The target is the divalent-cation tolerance protein CutA from Actinomycetota: MTDQPDICEVVITAPDEAWLLAFTRQLVERRLAACGHHASIRSIYTWQHSIEAHQETRVALHTRAEHVPAIIETTNNQHPYEVPCVIATPIIHANPEYAQWIIDSTNDPT

The starting binder is an antibody Fv: VH: QVQLVQSGAEVKKPGASVKVSCKAFGYTSTAIRVHWVRQAPGQGLEWVGWIRPLNGNTNYAQKFQGRVTMTRDTSISTAYMELSRLRSDDTAVYYCARVVEPLKSWGIWGQGTMVTVSS VL: DIQMTQSPSSVSASVGDRVTIACRASESIYKFLNWYQQRPGKAPQLLIYASSNLHSGVPSRFSGSGSGTDFTLTINSLQPEDFATYYCQQDLRNTSTFGGGTKLEIK

Structure prediction before any mutation:
């Protein structure tokens, strides 16, 4: 029917690929996320009036909007950065089979 | 450019409390944790805990749970560490420290505050 | 708490020597291992962060390696200013612990 939960993409960046892969595995096993798509990135940012550039890793998670607060809390509690990036963007449309799979994969999170 | 300046040396009796301050000068963010580390004479470094000035959240090393309280006053860029029920083995230099930037570790240290606990 | 075991506790060496200091974590800390140098009466100074990255201004004779549980700090061609105490530190998650330290003394 039309009463499906809202879905979103959550982006998390980290300095270490092995750590972020393990963190993503935890979120998927807890059903807080359906999946995570990983990439190496180059980051440019300002810190204390200096421009910094670093190699990092990034994950894009697909999940329900209602799980975002728990993902943010988990990230804040476990992330190696003192101020981590964890942001959510709504998915306004998806193919119905994929949207349903996200919902089915994130039922009853732990 | 960022400097951490700590309060002066303290002499306390067993059973008392001590409150050490750490004031930040230069460019600072309240989102960045202030860490506290101590070093007894001739001994190694021991992490006590951290406070995040933005929201006052803390995390204490298990050894200090129940005896340490960390607070802050963001209006004067100052963090505090209070240790209660002092014992002679709390005699140490107490340091505050902060990250240089989010991707690095603690490159900014205060000068240290000697706390002496003697009867 | 993650336990950090540092060895040796002290080492005697001469100027020009190569020294290796080991640090072991009680569980995987990935690459979240830092190294500090401390001279007597001074605050610690960051040498290496995230296992192998030199902090700004640190001479290239210092290098770090390792991941998981086993880490090393190597000092090539010791200089007189390198005689100090060295500490490893884990900063995985919201906690931190230090190794017991390694005092590097002149032979």
């Amino acid at each position: 029917m039309t009463d499906q939960p809202d879905i979103c993409e959550v982006v998390i960046t980290a300095p270490d690929e092995a750590w972020l892969l393990a963190f993503t595995r935890q979120l998927v096993e807890r059903r807080l996320a359906a999946c995570g798509h990983h990439a190496s990135i180059r980051s440019i940012y300002t810190w204390q009036h200096s421009i910094e550039a670093h190699q990092e890793t990034r994950v894009a998670l697909h999940t329900r909007a209602e799980h975002v607060p728990a993902i943010i809390e988990t990230t804040n509690n476990q992330h190696p950065y003192e101020v981590p990036c964890v942001i959510a963007t709504p998915i306004i449309h998806a193919n119905p089979e994929y949207a349903q799979w996200i919902i089915d994969s994130t039922n009853d999170p732990t | 450019q960022v400097q951490l300046v700590q309060s002066g040396a303290e002499v306390k009796k067993p059973g008392a409390s001590v409150k050490v301050s750490c004031k930040a000068f230069g460019y600072t963010s309240t989102a960045i944790r202030v860490h506290w580390v101590r070093q007894a004479p001739g001994q190694g470094l021991e992490w006590v805990g951290w406070i995040r000035p933005l929201n006052g959240n803390t995390n204490y090393a298990q050894k200090f749970q129940g005896r340490v309280t960390m607070t802050r006053d963001t209006s004067i860029s100052t963090a505090y560490m209070e240790l209660s029920r002092l014992r002679s083995d709390d005699t140490a230099v107490y340091y505050c420290a902060r990250v240089v930037e989010p991707l690095k570790s603690w490159g900014i240290w205060g000068q240290g505050t000697m706390v002496t606990v003697s009867s | 708490d993650i336990q950090m075991t540092q060895s040796p506790s002290s080492v005697s060496a001469s100027v020009g020597d190569r020294v290796t200091i080991a640090c072991r974590a009680s569980e995987s800390i990935y690459k979240f291992l830092n190294w500090y140098q401390q001279r007597p009466g001074k605050a610690p100074q960051l040498l290496i962060y995230a296992s192998s990255n030199l902090h700004s201004g640190v001479p290239s004779r210092f290098s770090g390696s390792g991941s998981g549980t086993d880490f090393t700090l190597t000092i090539n061609s010791l200089q007189p200013e390198d005689f100090a105490t060295y500490y490893c530190q884990q900063d995985l998650r919201n906690t931190s612990t230090f190794g017991g330290g390694t005092k590097l003394e002149i032979k």

The site on CutA includes the stretch from T13 to A22, strand residues Y45, W47 and E56, loop residues Q48 and H49, and a helix end and loop running from N76 to V83. Target residues have no prefix. Binder residues carry H: or L: for the heavy or light chain and are numbered sequentially along each chain. All structures and outcomes here are computed, so they are plausible but untested by experiment.

Step 1. Is Y to K at position L:30 of the starting binder harmful or helpful to the complex?

Prediction: Very harmful. L:Y30 lies against A18, W19 and A22, whereas the lysine variant cannot be placed reliably on the target. A flexible, charged side chain is probably a poor substitute for a ring on this nonpolar helix face. The starting binder remains the working design.

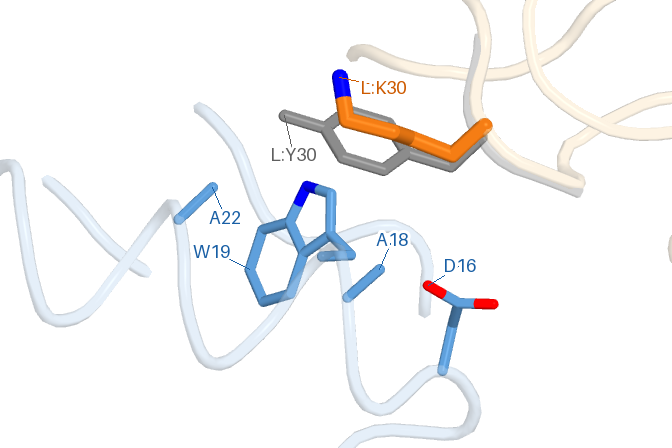
Y to K at L:30, overlaid on the earlier pose, with the old side chain gray, the new one orange, and target residues D16, A18, W19 and A22 blue. Dashes in these pictures mark polar contacts in a single prediction; the discussion ignores those that don't recur across predictions.

Step 2. Is K to I at position L:31 neutral as far as binding goes?

Prediction: No, it is beneficial. The lysine only grazes D16, while isoleucine rests against it. A snugger fit may contribute, though this contact alone does not explain the gain. L:I31 joins the working design.

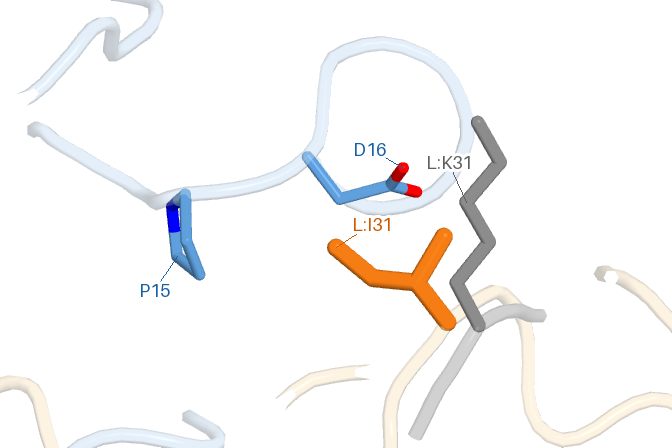
K to I at L:31, with P15 and D16.

Step 3. How, does V to A at position H:99 change binding?

Prediction: It boosts binding. Both side chains touch E82, but the binder shifts. E82 loses hydrogen bonds from H:H35 and H:R52, trades its packing with H:R33 for a salt bridge, and meets H:I32. H:Y27 also settles against H49. The smaller residue may make room for this arrangement, and H:A99 is kept.

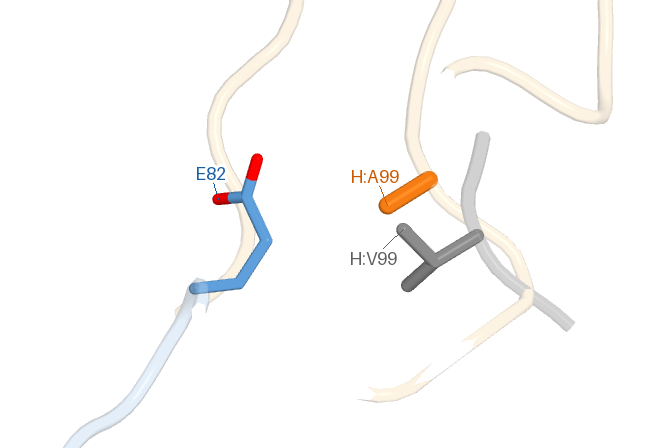
V to A at H:99, with E82.

Step 4. Which bin fits E to N at position H:101: stronger binder, weaker binder or no change?

Prediction: Weaker binder. Asparagine leans on W47, which glutamate only brushes in this pose. However, H:Y27 leaves H49, and the backbone hydrogen bond between H:K104 and P80 disappears. Together these losses may outweigh the local gain. The working design is unchanged.

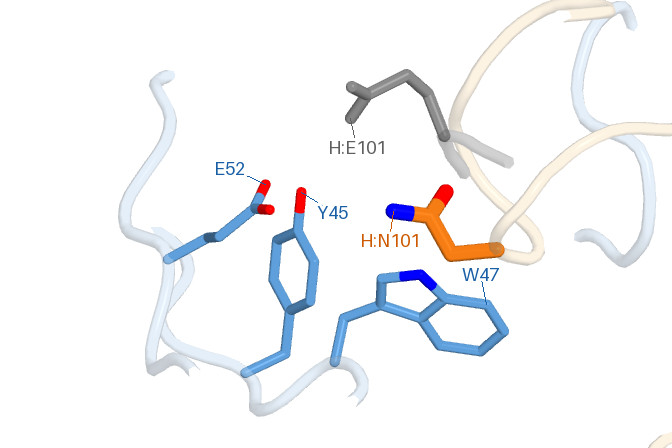
E to N at H:101, with Y45, W47 and E52, the old binder overlaid on the new pose.

Step 5. Can K to L at position H:104, I to K at L:31 and N to Q at L:94 together be regarded as beneficial?

Prediction: No, they are strongly detrimental. H:K104 lies along P80, Y81 and E82 and hydrogen-bonds to the backbone of H79 and P80, while leucine contacts W47 instead. L:K31 still meets D16, and L:Q94 exchanges hydrogen bonding with N77 for a bond to the N76 backbone. Losing hold of the P80 loop is a plausible cause, but no single substitution can be blamed. All are dropped.

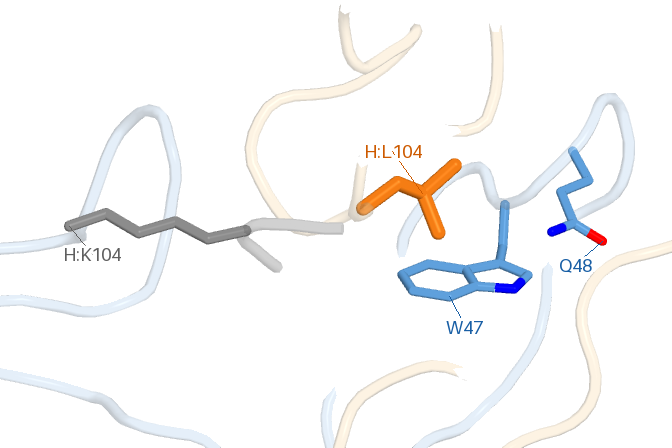
K to L at H:104, with W47 and Q48, the old binder overlaid on the new pose.

Step 6. Does K to R at position H:104 harm or help the complex?

Prediction: Neither; it is roughly neutral. Arginine preserves the lysine's contacts and adds hydrogen bonds to the backbone of N76 and Y81, while H:Y27 loses H49. Either long, positive side chain seems to suit this loop, and extra hydrogen bonds need not bring a net gain. Lysine stays.

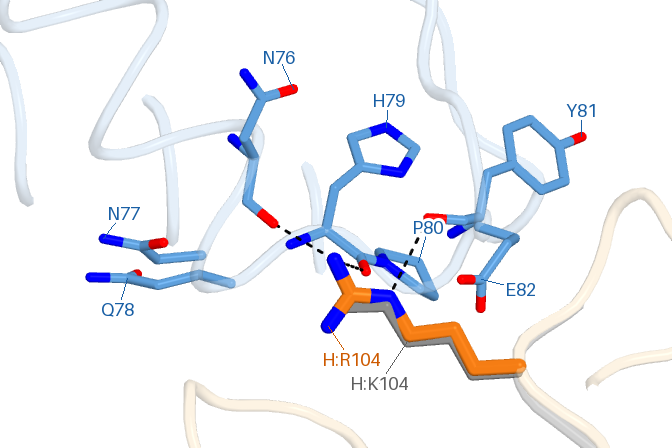
K to R at H:104, with N76 through E82.

Step 7. Is Y to V at position L:30 a neutral change for binding?

Prediction: No, it is highly detrimental. The contacts with A18, W19 and A22 vanish, and valine finds no lasting replacement. Nearby L:F32 also loses P15 and D16. Since lysine fares badly too, the position appears to need the reach and flat surface of a ring. Tyrosine is retained.

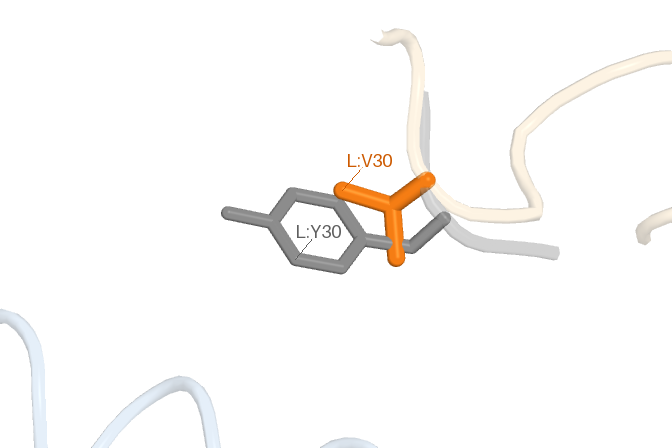
Y to V at L:30, the old binder overlaid on the new pose, with no target residue near enough to draw.

Step 8. What do A to S at position H:31, I to T at L:31 and R to H at L:93 jointly do to binding?

Prediction: They leave it about as it is. Serine, like alanine, only skims V83. Threonine loosens the contact with D16, while histidine sits against Q78, which arginine hardly reached. The effects may be small or may cancel, and none of these substitutions is adopted.

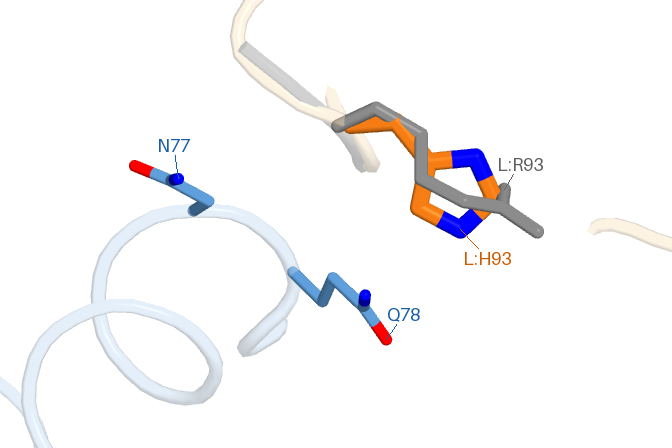
R to H at L:93, with N77 and Q78.

Step 9. Do T to I at position H:28, E to N at H:101 and P to R at H:102 give a stronger binder, a weaker binder or no change?

Prediction: A stronger binder. Arginine keeps proline's contacts with Y45, W47 and Y81 and its backbone hydrogen bond with E82, and adds a salt bridge to E56. H:I28 newly brushes Q48, and H:N101 touches W47 and E82 only lightly. The H:Y27 backbone gains a hydrogen bond to Q48, while H:K104 loses its bond to P80.

The salt bridge is an attractive explanation, especially as H:N101 alone was unfavorable, but this step does not separate the contributions. All three substitutions enter the working design.

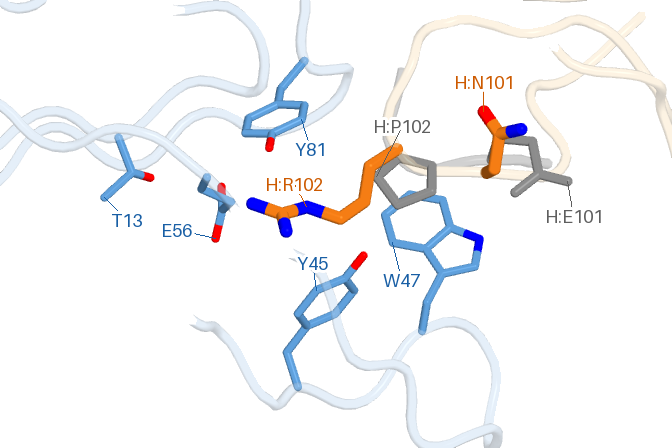
P to R at H:102 and E to N at H:101, with Y45, W47, E56 and Y81.

Step 10. Can R to F at position H:102 be considered beneficial for engaging the target?

Prediction: No, it is severely detrimental. The backbone bond with E82 survives, but the E56 salt bridge and the packing against Y45, W47 and Y81 go. H:Y27 also parts from Q48 and H49. This aromatic patch accommodates proline or arginine, so the rigid phenyl group probably fits it poorly, besides offering E56 no charge. Arginine stays.

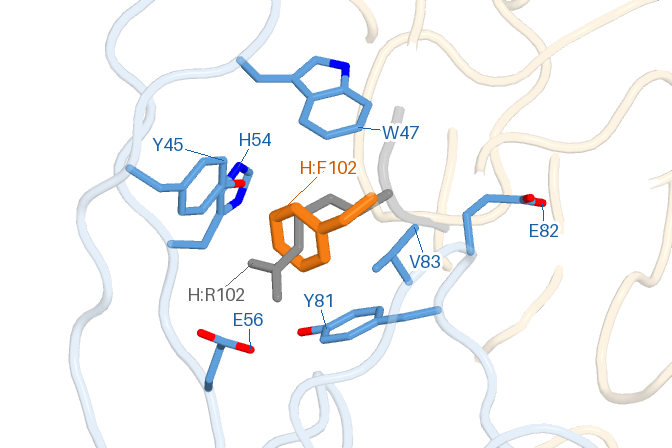
R to F at H:102, with Y45, W47, E56, Y81 and E82.

Step 11. Is F to Y at position L:32 harmful or helpful to the complex?

Prediction: Neither; it makes little difference. Both rings cover P15, D16, W19 and P80. The added hydroxyl hydrogen-bonds to D16, but L:I31 loses its contact there. The shared ring likely does most of the work, and phenylalanine remains.

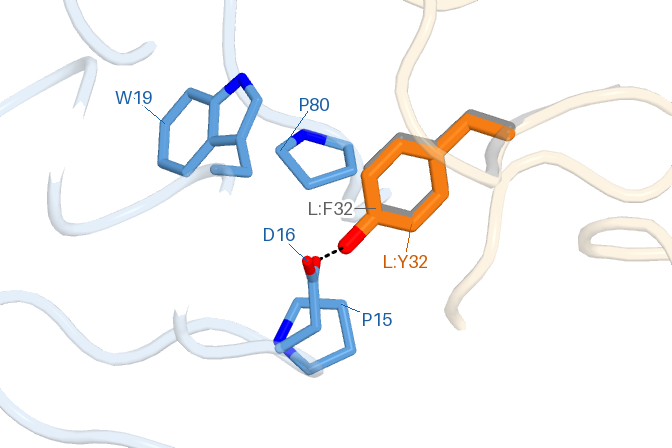
F to Y at L:32, with P15, D16, W19 and P80.

Step 12. Is N to T at position L:94 neutral as far as binding goes?

Prediction: Yes, about neutral. Both residues rest on N77 and hydrogen-bond to it, threonine doing so backbone to backbone. Either small polar residue seems adequate. The working design keeps asparagine.

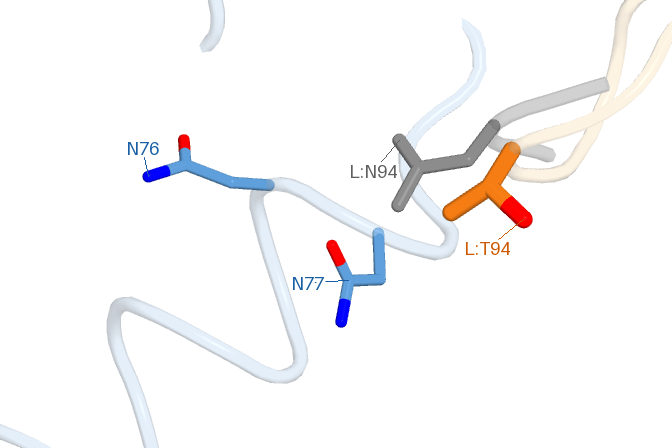
N to T at L:94, with N76 and N77.

Step 13. How does K to R at position H:104 change binding now that H:R102 is present?

Prediction: It leaves binding essentially as is. Arginine again holds the H79 backbone and lies along P80, Y81 and E82, adding a hydrogen bond to the Y81 backbone. The two basic residues look interchangeable in both settings, and lysine is retained.

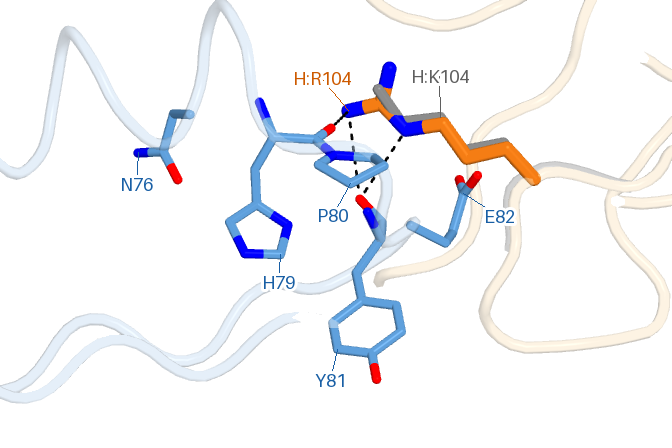
K to R at H:104, with N76 and H79 through E82.

Step 14. Where does the combination of S to L at position H:29, V to T at H:100 and R to M at H:102 belong: stronger binder, weaker binder or no change?

Prediction: Weaker binder. Position H:29 loses its backbone hydrogen bond to Q48, and H:100 loses its own to W47, now merely grazing Q48. Methionine keeps the backbone bond with E82 but neither the aromatic packing nor the salt bridge. Any of these losses could contribute, and the set is discarded.

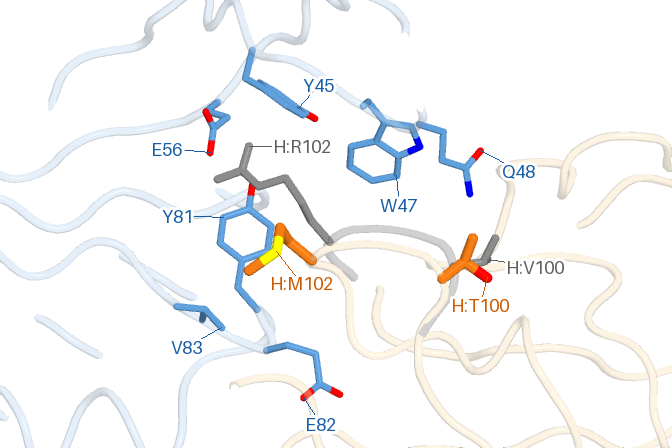
R to M at H:102 and V to T at H:100, with Y45, W47, Q48, E56, Y81 and E82.

Step 15. Can Y to L at position H:27, K to W at H:104 and F to A at L:32 together be called beneficial?

Prediction: No, they are very detrimental. Leucine gives up Q48 and H49, and alanine gives up P15, D16, W19 and P80. Tryptophan contacts P15, P80 and Y81 but lacks lysine's hydrogen bond to H79. The binder shifts, and H:I32 and H:V100 lose their hold on W47. Removing two contacting rings probably hurts, although the substitutions cannot be judged separately. None is kept.

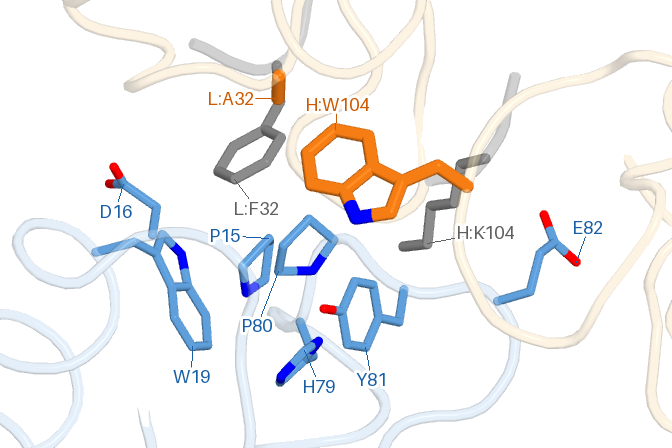
K to W at H:104 and F to A at L:32, with P15, D16, W19 and H79 through E82.

The best design is the one from step 9, carrying H:I28, H:A99, H:N101, H:R102 and L:I31. It is predicted to be far better than the starting binder, with moderate confidence in the modelled interface.

Its sequence is: VH: QVQLVQSGAEVKKPGASVKVSCKAFGYISTAIRVHWVRQAPGQGLEWVGWIRPLNGNTNYAQKFQGRVTMTRDTSISTAYMELSRLRSDDTAVYYCARAVNRLKSWGIWGQGTMVTVSS VL: DIQMTQSPSSVSASVGDRVTIACRASESIYIFLNWYQQRPGKAPQLLIYASSNLHSGVPSRFSGSGSGTDFTLTINSLQPEDFATYYCQQDLRNTSTFGGGTKLEIK

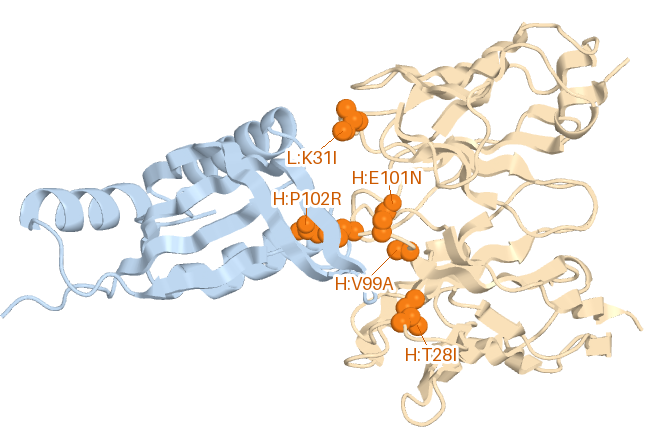
The final complex, with the target pale blue, the binder pale orange, and side chains that differ from the start as orange spheres.

On the light chain, the predictions favor tyrosine at L:30 against A18, W19 and A22, and phenylalanine or tyrosine at L:32 over P15, W19 and P80. They prefer isoleucine to lysine at L:31 and accept asparagine or threonine at L:94.

On the heavy chain, they favor a small alanine at H:99, with H:R33 pairing with E82. Arginine suits H:102, where it spans Y45, W47 and Y81 and reaches E56, and lysine or arginine suits H:104 along the P80 loop. H:Y27 and the backbone bonds to W47 and Q48 look worth preserving, though that evidence comes from combined substitutions.

The clearest things to avoid are lysine or valine at L:30 and phenylalanine at H:102. Less certainly, the predictions also disfavor methionine at H:102, a hydrophobic residue at H:104 and removal of the L:32 ring.